# Nanobody design against a TetR family regulator

The target is a TetR family transcriptional regulator from Alphaproteobacteria.

Target sequence: MGRPSFRYKIIESGMQTVHERGFAGTGLREITAAAGVAQGSFTNHFSSKEEFGVAILDHYFDRLREVIAATLQDQSRTPAARLYAYFDAITDLLEQSGWRFGCLAGNMSLEASETSERLRERLVEIFAEWTQPFADAVRETQAAGASSPDADPDEAGAALLEAWHGAMLRMKVDRSAAPLRRFRHIILPAIVGPAPA

Starting nanobody, numbered sequentially along the chain: EVQLVESGGGLVQTGGSLRLSCTASGSISRFLSMGWYRQVPGTQYELVAGIYLLLPPTYEDSVKGRFTISRDNAKNTLYLQMNSLKPEDTGMYYCAGRRSVDEPDSWGQGTQVTVSS

Backbone model:
């Protein structure tokens, strides 16, 4: 295995283009042009735009798993600190981009849920897996006495991710950190306790 | 600690091209963000192009369409392709990366780019 395949180039460049322009707004010609490959190369690797859509979601979530591992699953931190570290890491990236673009998976879920059953089904699986480390961290904050044990940690974990995506929706519209700051200073502490010292 | 070493700078005429490389001593796939910064002597560092784990690349307005940031995780190398170079692109170019919000950024020592009229 000496060189990256054209498939990887199409996924990488196409994911970037879709993130910038949206899934529906990105055509196959734009995808291949961005990858620097001939238009016929797309059909050599993907049977449909939907298959490509699943591939870029999988690729994106693979990267997200790295952030999850480095923050939500970092056992050197207290459970509350893991949650703050996750959102702080994503906020840092969003700040560097000028509060733009948001989450690829979130963006695609808004576009695709009514127009592509295949993408909707894959997104259901992705969000289920994504939610679990939040739920786990919430459960641990409760066990450590850092937050109220009354809330179901599975529900609270899901609510955190949902509220975060809502904050990013407003961040993109407002081109502003303010919605993320409201999440960080109002929503997150209400569920998992104050930021660690 | 991951070390970053830049190369590929030099003297080039207006309209020319250069490709900067930044080779890391360890995996760059674990960086949340990486970027190229430049400094004209006596000025502040400015971000020229950024590449992010979860977001599209970003570019300073004056280089959009002329510069392209990319990375090769297998070679642990970050690139900056600089086309249609202008004298105002002259400066010292630094590669930098952030692995964690809790760690100091990694910086290279820089590579000089000089664009002559």
């Amino acid at each position: 295995m000496g060189r990256p395949s054209f498939r990887y180039k199409i996924i990488e460049s196409g994911m970037q283009t879709v993130h910038e322009r949206g899934f529906a707004g990105t055509g196959l010609r734009e995808i291949t042009a961005a990858a620097g490959v001939a238009q016929g190369s797309f059909t050599n690797h993907f049977s449909s735009k939907e298959e490509f859509g699943v591939a870029i979601l999988d690729h994106y979530f693979d990267r997200l798993r790295e952030v999850i591992a480095a923050t939500l699953q970092d056992q050197s931190r207290t459970p509350a600190a893991r949650l703050y570290a996750y959102f702080d890491a994503i906020t840092d990236l969003l700040e560097q981009s000028g509060w733009r673009f948001g989450c690829l998976a979130g963006n695609m879920s808004l576009e695709a849920s009514e127009t592509s059953e295949r993408l909707r089904e894959r997104l259901v699986e992705i969000f289920a897996e994504w939610t679990q480390p939040f739920a786990d961290a919430v459960r641990e904050t409760q066990a450590a006495g850092a937050s109220s044990p009354d809330a179901d940690p599975d529900e609270a974990g899901a609510a955190l991710l949902e509220a975060w995506h809502g904050a990013m929706l407003r961040m993109k519209v407002d081109r502003s950190a303010a919605p993320l700051r409201r999440f960080r200073h109002i929503i997150l502490p209400a569920i998992v306790g104050p930021a660690p010292a | 600690e991951v070390q970053l070493v830049e190369s590929g700078g030099g003297l080039v005429q207006t309209g020319g091209s250069l490709r900067l490389s930044c080779t890391a001593s360890g995996s760059i796939s674990r960086f949340l963000s990486m970027g190229w910064y430049r400094q004209v002597p006596g000025t502040q560092y400015e971000l020229v192009a950024g590449i992010y784990l979860l977001l599209p690349p970003t570019y300073e307005d004056s280089v959009k369409g002329r510069f392209t940031i990319s990375r090769d995780n297998a070679k642990n190398t970050l690139y900056l392709q600089m086309n249609s170079l202008k004298p105002e692109d002259t400066g010292m170019y630094y590669c930098a990366g952030r692995r964690s919000v809790d760690e100091p950024d990694s910086w290279g020592q820089g590579t000089q780019v000089t664009v002559s009229s």

Every structure and binding outcome here is a computed prediction, not an experimental measurement.

## The CDR2 loop

The starting design is our template, the design each round modifies. Its Leu53 rests against the target's Arg63 and hydrogen-bonds to it through the backbone. What happens to binding with L53Q? Predicted binding falls sharply, and the template stays. No reliable pose emerges; perhaps glutamine's long, polar side chain fits poorly beside Arg63.

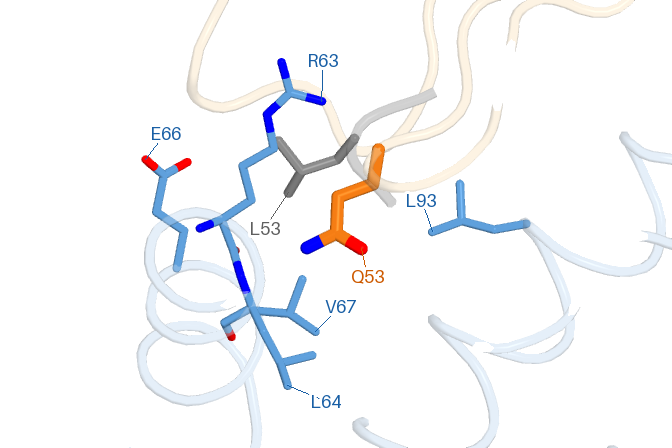
L53Q overlaid on the template's pose near target Arg63 and Val67, with the old side chain gray, the new orange and target residues blue. Dashes in these pictures mark polar contacts in a single prediction; the text counts only contacts that most of the models share.

The binder's Tyr52 lies against target Leu93 and Gln96, hydrogen-bonding to the latter's backbone. Does Y52S hold the target more firmly? Yes, the prediction improves, and this becomes the template. Ser52 keeps only the Leu93 contact, and binder Val101 leaves target Asp92. Lost contacts hardly explain a gain, but removing the ring may let the loop settle closer.

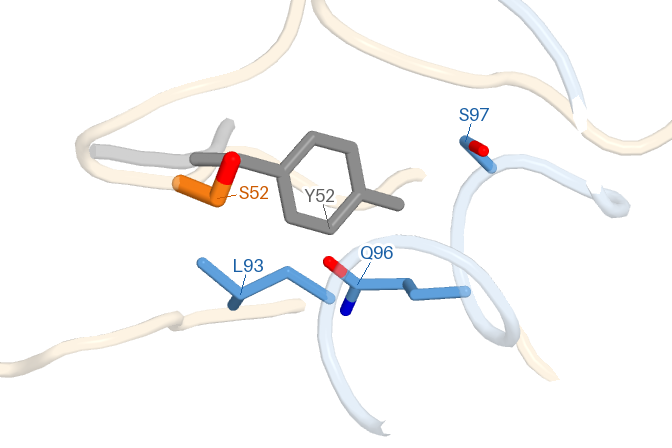
Y52S beside target Leu93, Gln96 and Ser97.

## CDR2 and the neighboring loops

The binder's Ser33 grazes target Leu93 and Gln96, while Pro56 meets His19, Glu20 and Phe101. Its Pro57 touches target Gln16, and Thr58 contacts Ser97 and hydrogen-bonds to Gln96's backbone. Do S33N, P56G, P57A and T58D together compromise binding? Yes, severely in the prediction, so they are dropped. The complex has no dependable pose. Losing both prolines may loosen the loop, though no substitution can be blamed individually.

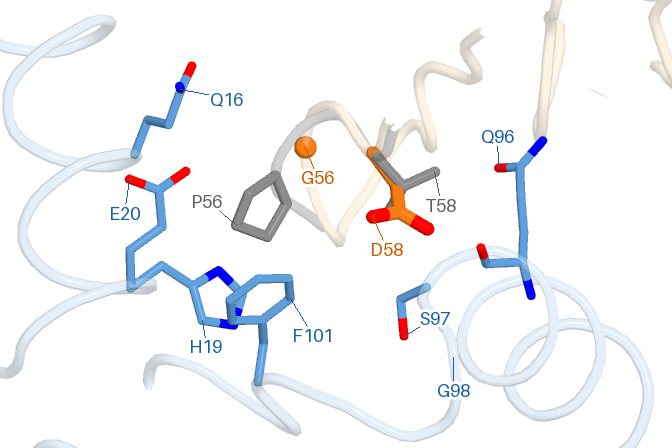
P56G and T58D overlaid on the template's pose near target His19, Glu20, Gln96 and Phe101.

Suppose T58L replaces that same threonine, while R98Y replaces a CDR3 arginine salt-bridged to target Asp92. What happens to binding? It is predicted to decrease, and the template stands. Leu58 still touches target Ser97 but cannot make threonine's hydrogen bond, while Tyr98 hydrogen-bonds to Asp92 without a complementary charge. Either loss could outweigh binder Ser33's new bond to target Gln96.

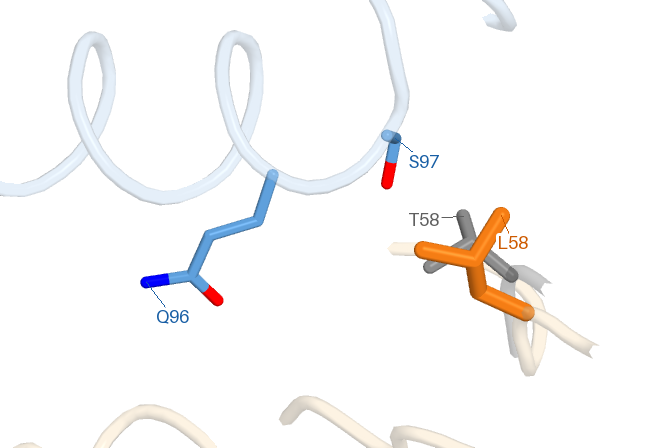
T58L beside target Gln96 and Ser97.

The binder's Leu32, in CDR1, only brushes target Val67, Ala89 and Leu93, and Ser52 sits against Leu93. Do L32V and S52V tighten the grip? No, the expected hold is much weaker, and neither is kept. No trustworthy pose appears. Branched valine might crowd position 52, or shortening Leu32 might unsettle CDR1.

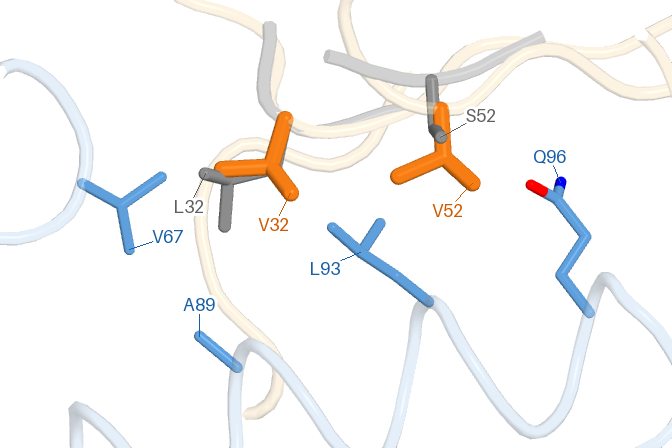
S52V and L32V overlaid on the template's pose near target Val67, Ala89 and Leu93.

This round combines S52G, L53I, L55I and R98N. The outgoing residues contact, respectively, target Leu93, Arg63, the Leu93–Leu94 pair and Asp92. Is binding compromised? Yes, the computed loss is large, and the template is unchanged. The binder's Gly52 scarcely reaches the target, and Asn98 finds no steady partner. Its Ile53 keeps the backbone bond and adds target Val67, while Ile55 trades Leu94 for Gln96 and Ser97. The missing salt bridge and shifted hydrophobic packing are both plausible causes.

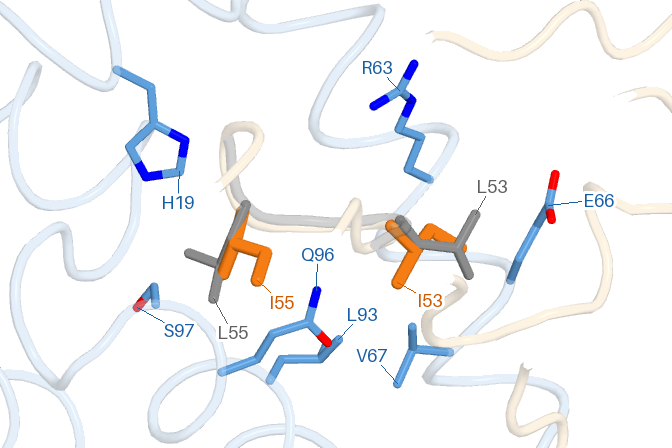
L55I and L53I among target Arg63, Val67, Leu93, Gln96 and Ser97.

Now take S33T, at the serine skimming target Leu93 and Gln96, with L55R, at the leucine nestled against Leu93 and Leu94. How does binding respond? The prediction drops steeply, and both are discarded. There is no convincing pose to inspect, but burying a charge among leucines would probably be costly.

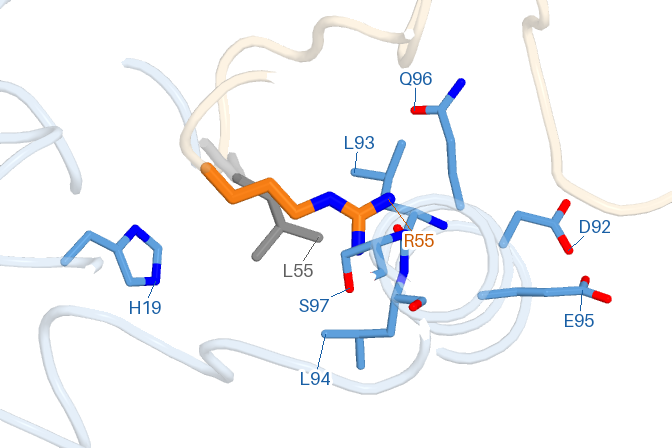
L55R overlaid on the template's pose near target Leu93 and Leu94.

The binder's Pro57 leans on target Gln16. Does P57D alone give a firmer hold? No, modelled binding is about as firm as before, so the template stays. Asp57 keeps that contact, and binder Pro56 now reaches Gln16 too. Position 57 apparently does not require proline's rigid ring.

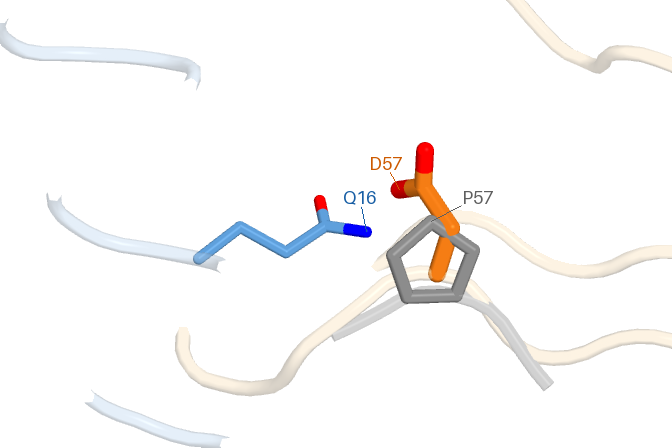
P57D beside target Gln16.

Consider S29T, G50Y, L55W and R98I. The binder's Ser29 and Gly50 lightly touch target Glu66 and Gln96 respectively, Leu55 meets Leu93 and Leu94, and Arg98 pairs with Asp92. Does the combination harm binding? Yes, the predicted damage is heavy, and it is set aside. The pose is unresolved. The added rings may be too bulky, and isoleucine cannot form the salt bridge.

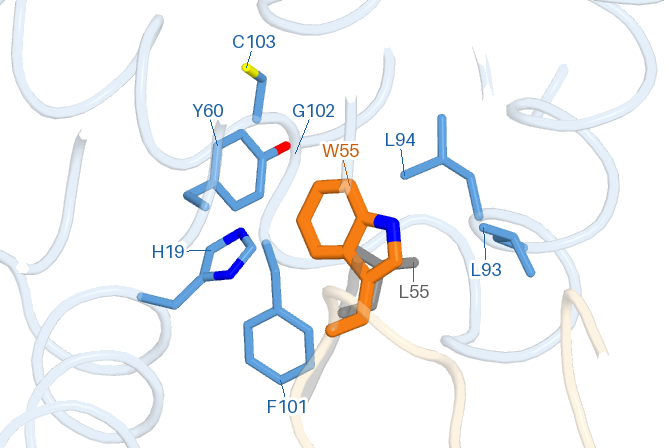
L55W overlaid on the template's pose near target Tyr60, Leu93, Leu94 and Phe101.

## The surface around target Arg63

The binder's Leu54 sits among target Tyr60, Arg63, Leu64, Val67 and Leu93. What does L54F do to binding? Computed binding declines sharply, so leucine stays. No pose is well supported. Phenylalanine is also hydrophobic, which suggests that this pocket selects for size and shape.

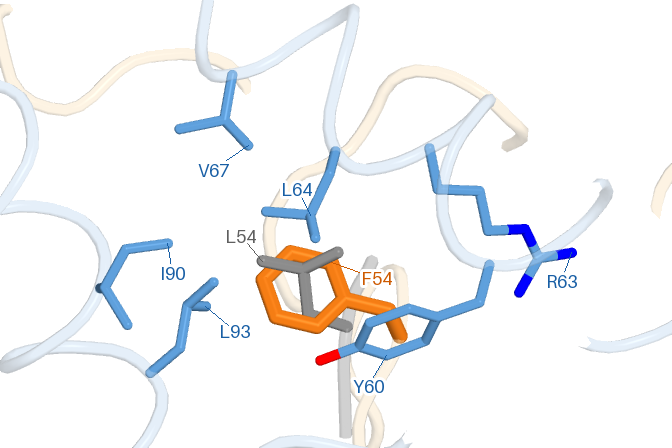
L54F among target Tyr60, Arg63, Leu64, Val67 and Leu93.

Does L54Y, replacing the same leucine in that pocket, bind more firmly than the template? No, far less firmly by prediction, and it too is dropped. Again the pose is uncertain. Both results fit a pocket too tight for an aromatic ring.

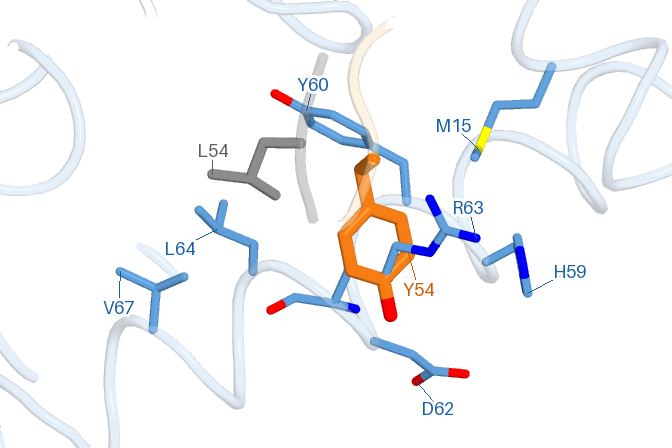
L54Y overlaid on the template's pose near target Tyr60, Arg63 and Leu64.

The binder's Leu53 bonds to target Arg63 through its backbone, and Pro57 touches Gln16. Do L53D and P57W compromise binding? Yes, the modelled loss is large, and the template remains. Asp53 touches target Arg63 without that bond and lies near the like-charged Glu12, while Trp57 rests on Glu12 and Gln16. Binder Arg71 gains a salt bridge to target Glu12, but Leu54 loses Val67. The binder seems to have shifted, possibly weakening its central fit.

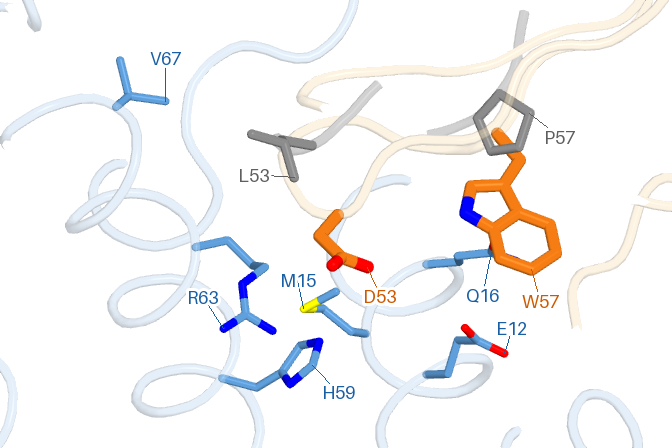
L53D and P57W near target Glu12, Gln16 and Arg63.

What happens if L53T alone replaces that backbone-bonded leucine? Predicted binding stays about level, and the template keeps Leu53. Thr53 preserves the bond to target Arg63. Given the glutamine result, the position may tolerate a compact polar side chain better than a long one.

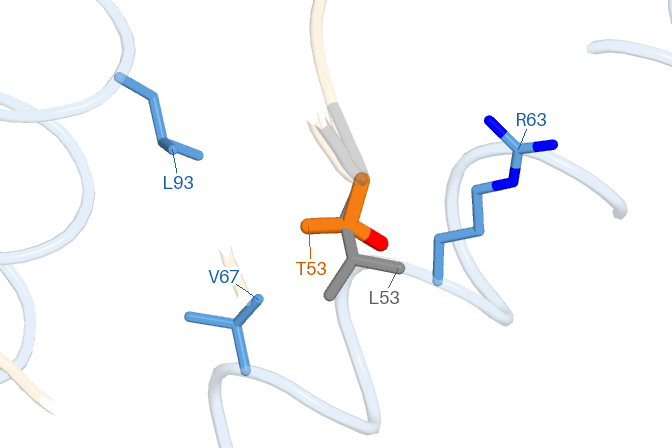
L53T near target Arg63, Val67 and Leu93.

## Around target Gln96 and the interface edges

The binder's Ser33 makes glancing contact with target Leu93 and Gln96, and Ser52 touches Leu93. Do S33Y and S52N give a firmer hold? Yes, predicted binding improves, and the pair enters the template. Tyr33 lies against both target residues, while Asn52 hydrogen-bonds to Gln96 and to Leu93's backbone. The backbones of binder Met34 and Ile51 also bond to Gln96. This network probably outweighs lost contacts with target Val67 and Ala89, although neither substitution can be credited alone.

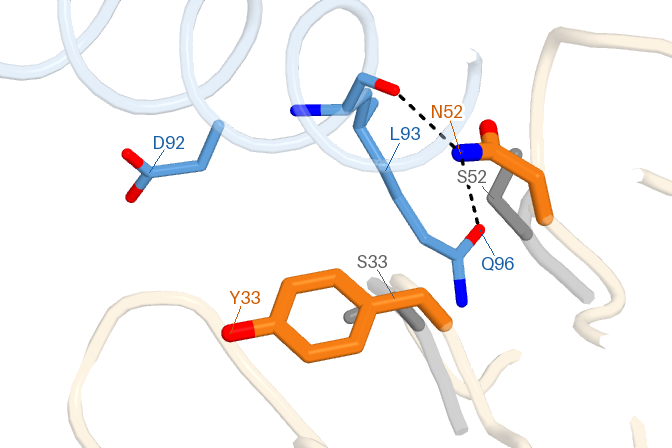
S52N and S33Y beside target Asp92, Leu93 and Gln96.

Now come R30N, P57D, T58S and R99E. The binder's Arg30 brushes target Glu66, Pro57 touches Gln16, Thr58 meets Ser97, and Arg99 has no steady partner. Do they compromise binding? No, the prediction improves, and all are carried forward. Asn30 and Asp57 keep their predecessors' contacts, Ser58 only skims the target, and Glu99 stays unpaired. Binder Tyr33 gains target Asp92 and framework Leu47 reaches Gln96, while Leu55 loses Leu93. These shifts do not clearly explain the gain, and P57D alone was roughly neutral earlier.

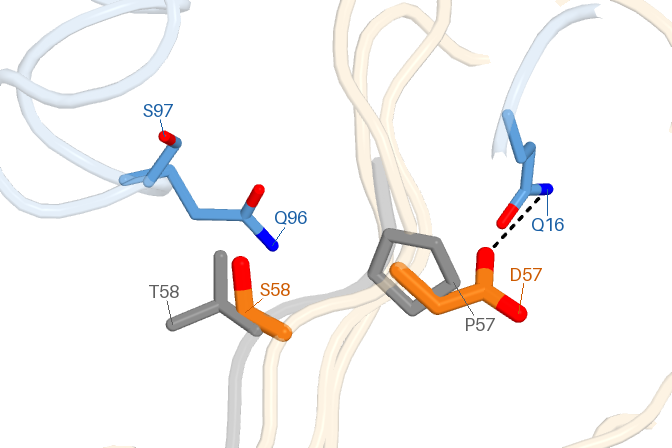
P57D and T58S near target Gln16, Gln96 and Ser97.

## The whole interface

This template is the best design overall, with a confidently modelled interface and much better predicted binding than the start.

Its sequence: EVQLVESGGGLVQTGGSLRLSCTASGSISNFLYMGWYRQVPGTQYELVAGINLLLPDSYEDSVKGRFTISRDNAKNTLYLQMNSLKPEDTGMYYCAGRESVDEPDSWGQGTQVTVSS

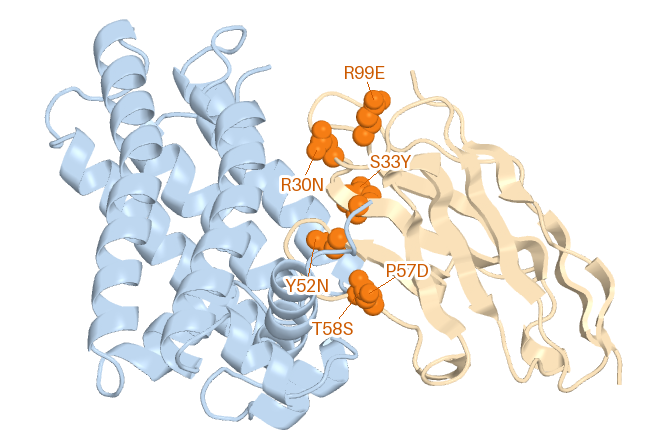
The final complex, with the target pale blue, the binder pale orange and side chains that differ from the start as orange spheres.

The predictions favor a hydrophobic CDR2 tip. The binder's Leu54 fills the pocket formed by target Tyr60, Arg63, Leu64 and Leu93, its Leu55 covers Leu94 and Ser97, and its Pro56 meets His19, Glu20 and Phe101. At position 53, leucine or threonine maintains the backbone bond to target Arg63, while 57 accepts proline or aspartate.

Around target Gln96, they favor aromatic Tyr33 together with hydrogen-bonding Asn52. In CDR3, Arg98 and Asp102 supply opposite charges to target Asp92 and Arg77.

They argue against aromatic rings at binder position 54 and glutamine at 53. Replacing Leu55, Pro56 or Arg98 also looks risky, though that evidence comes only from combined substitutions.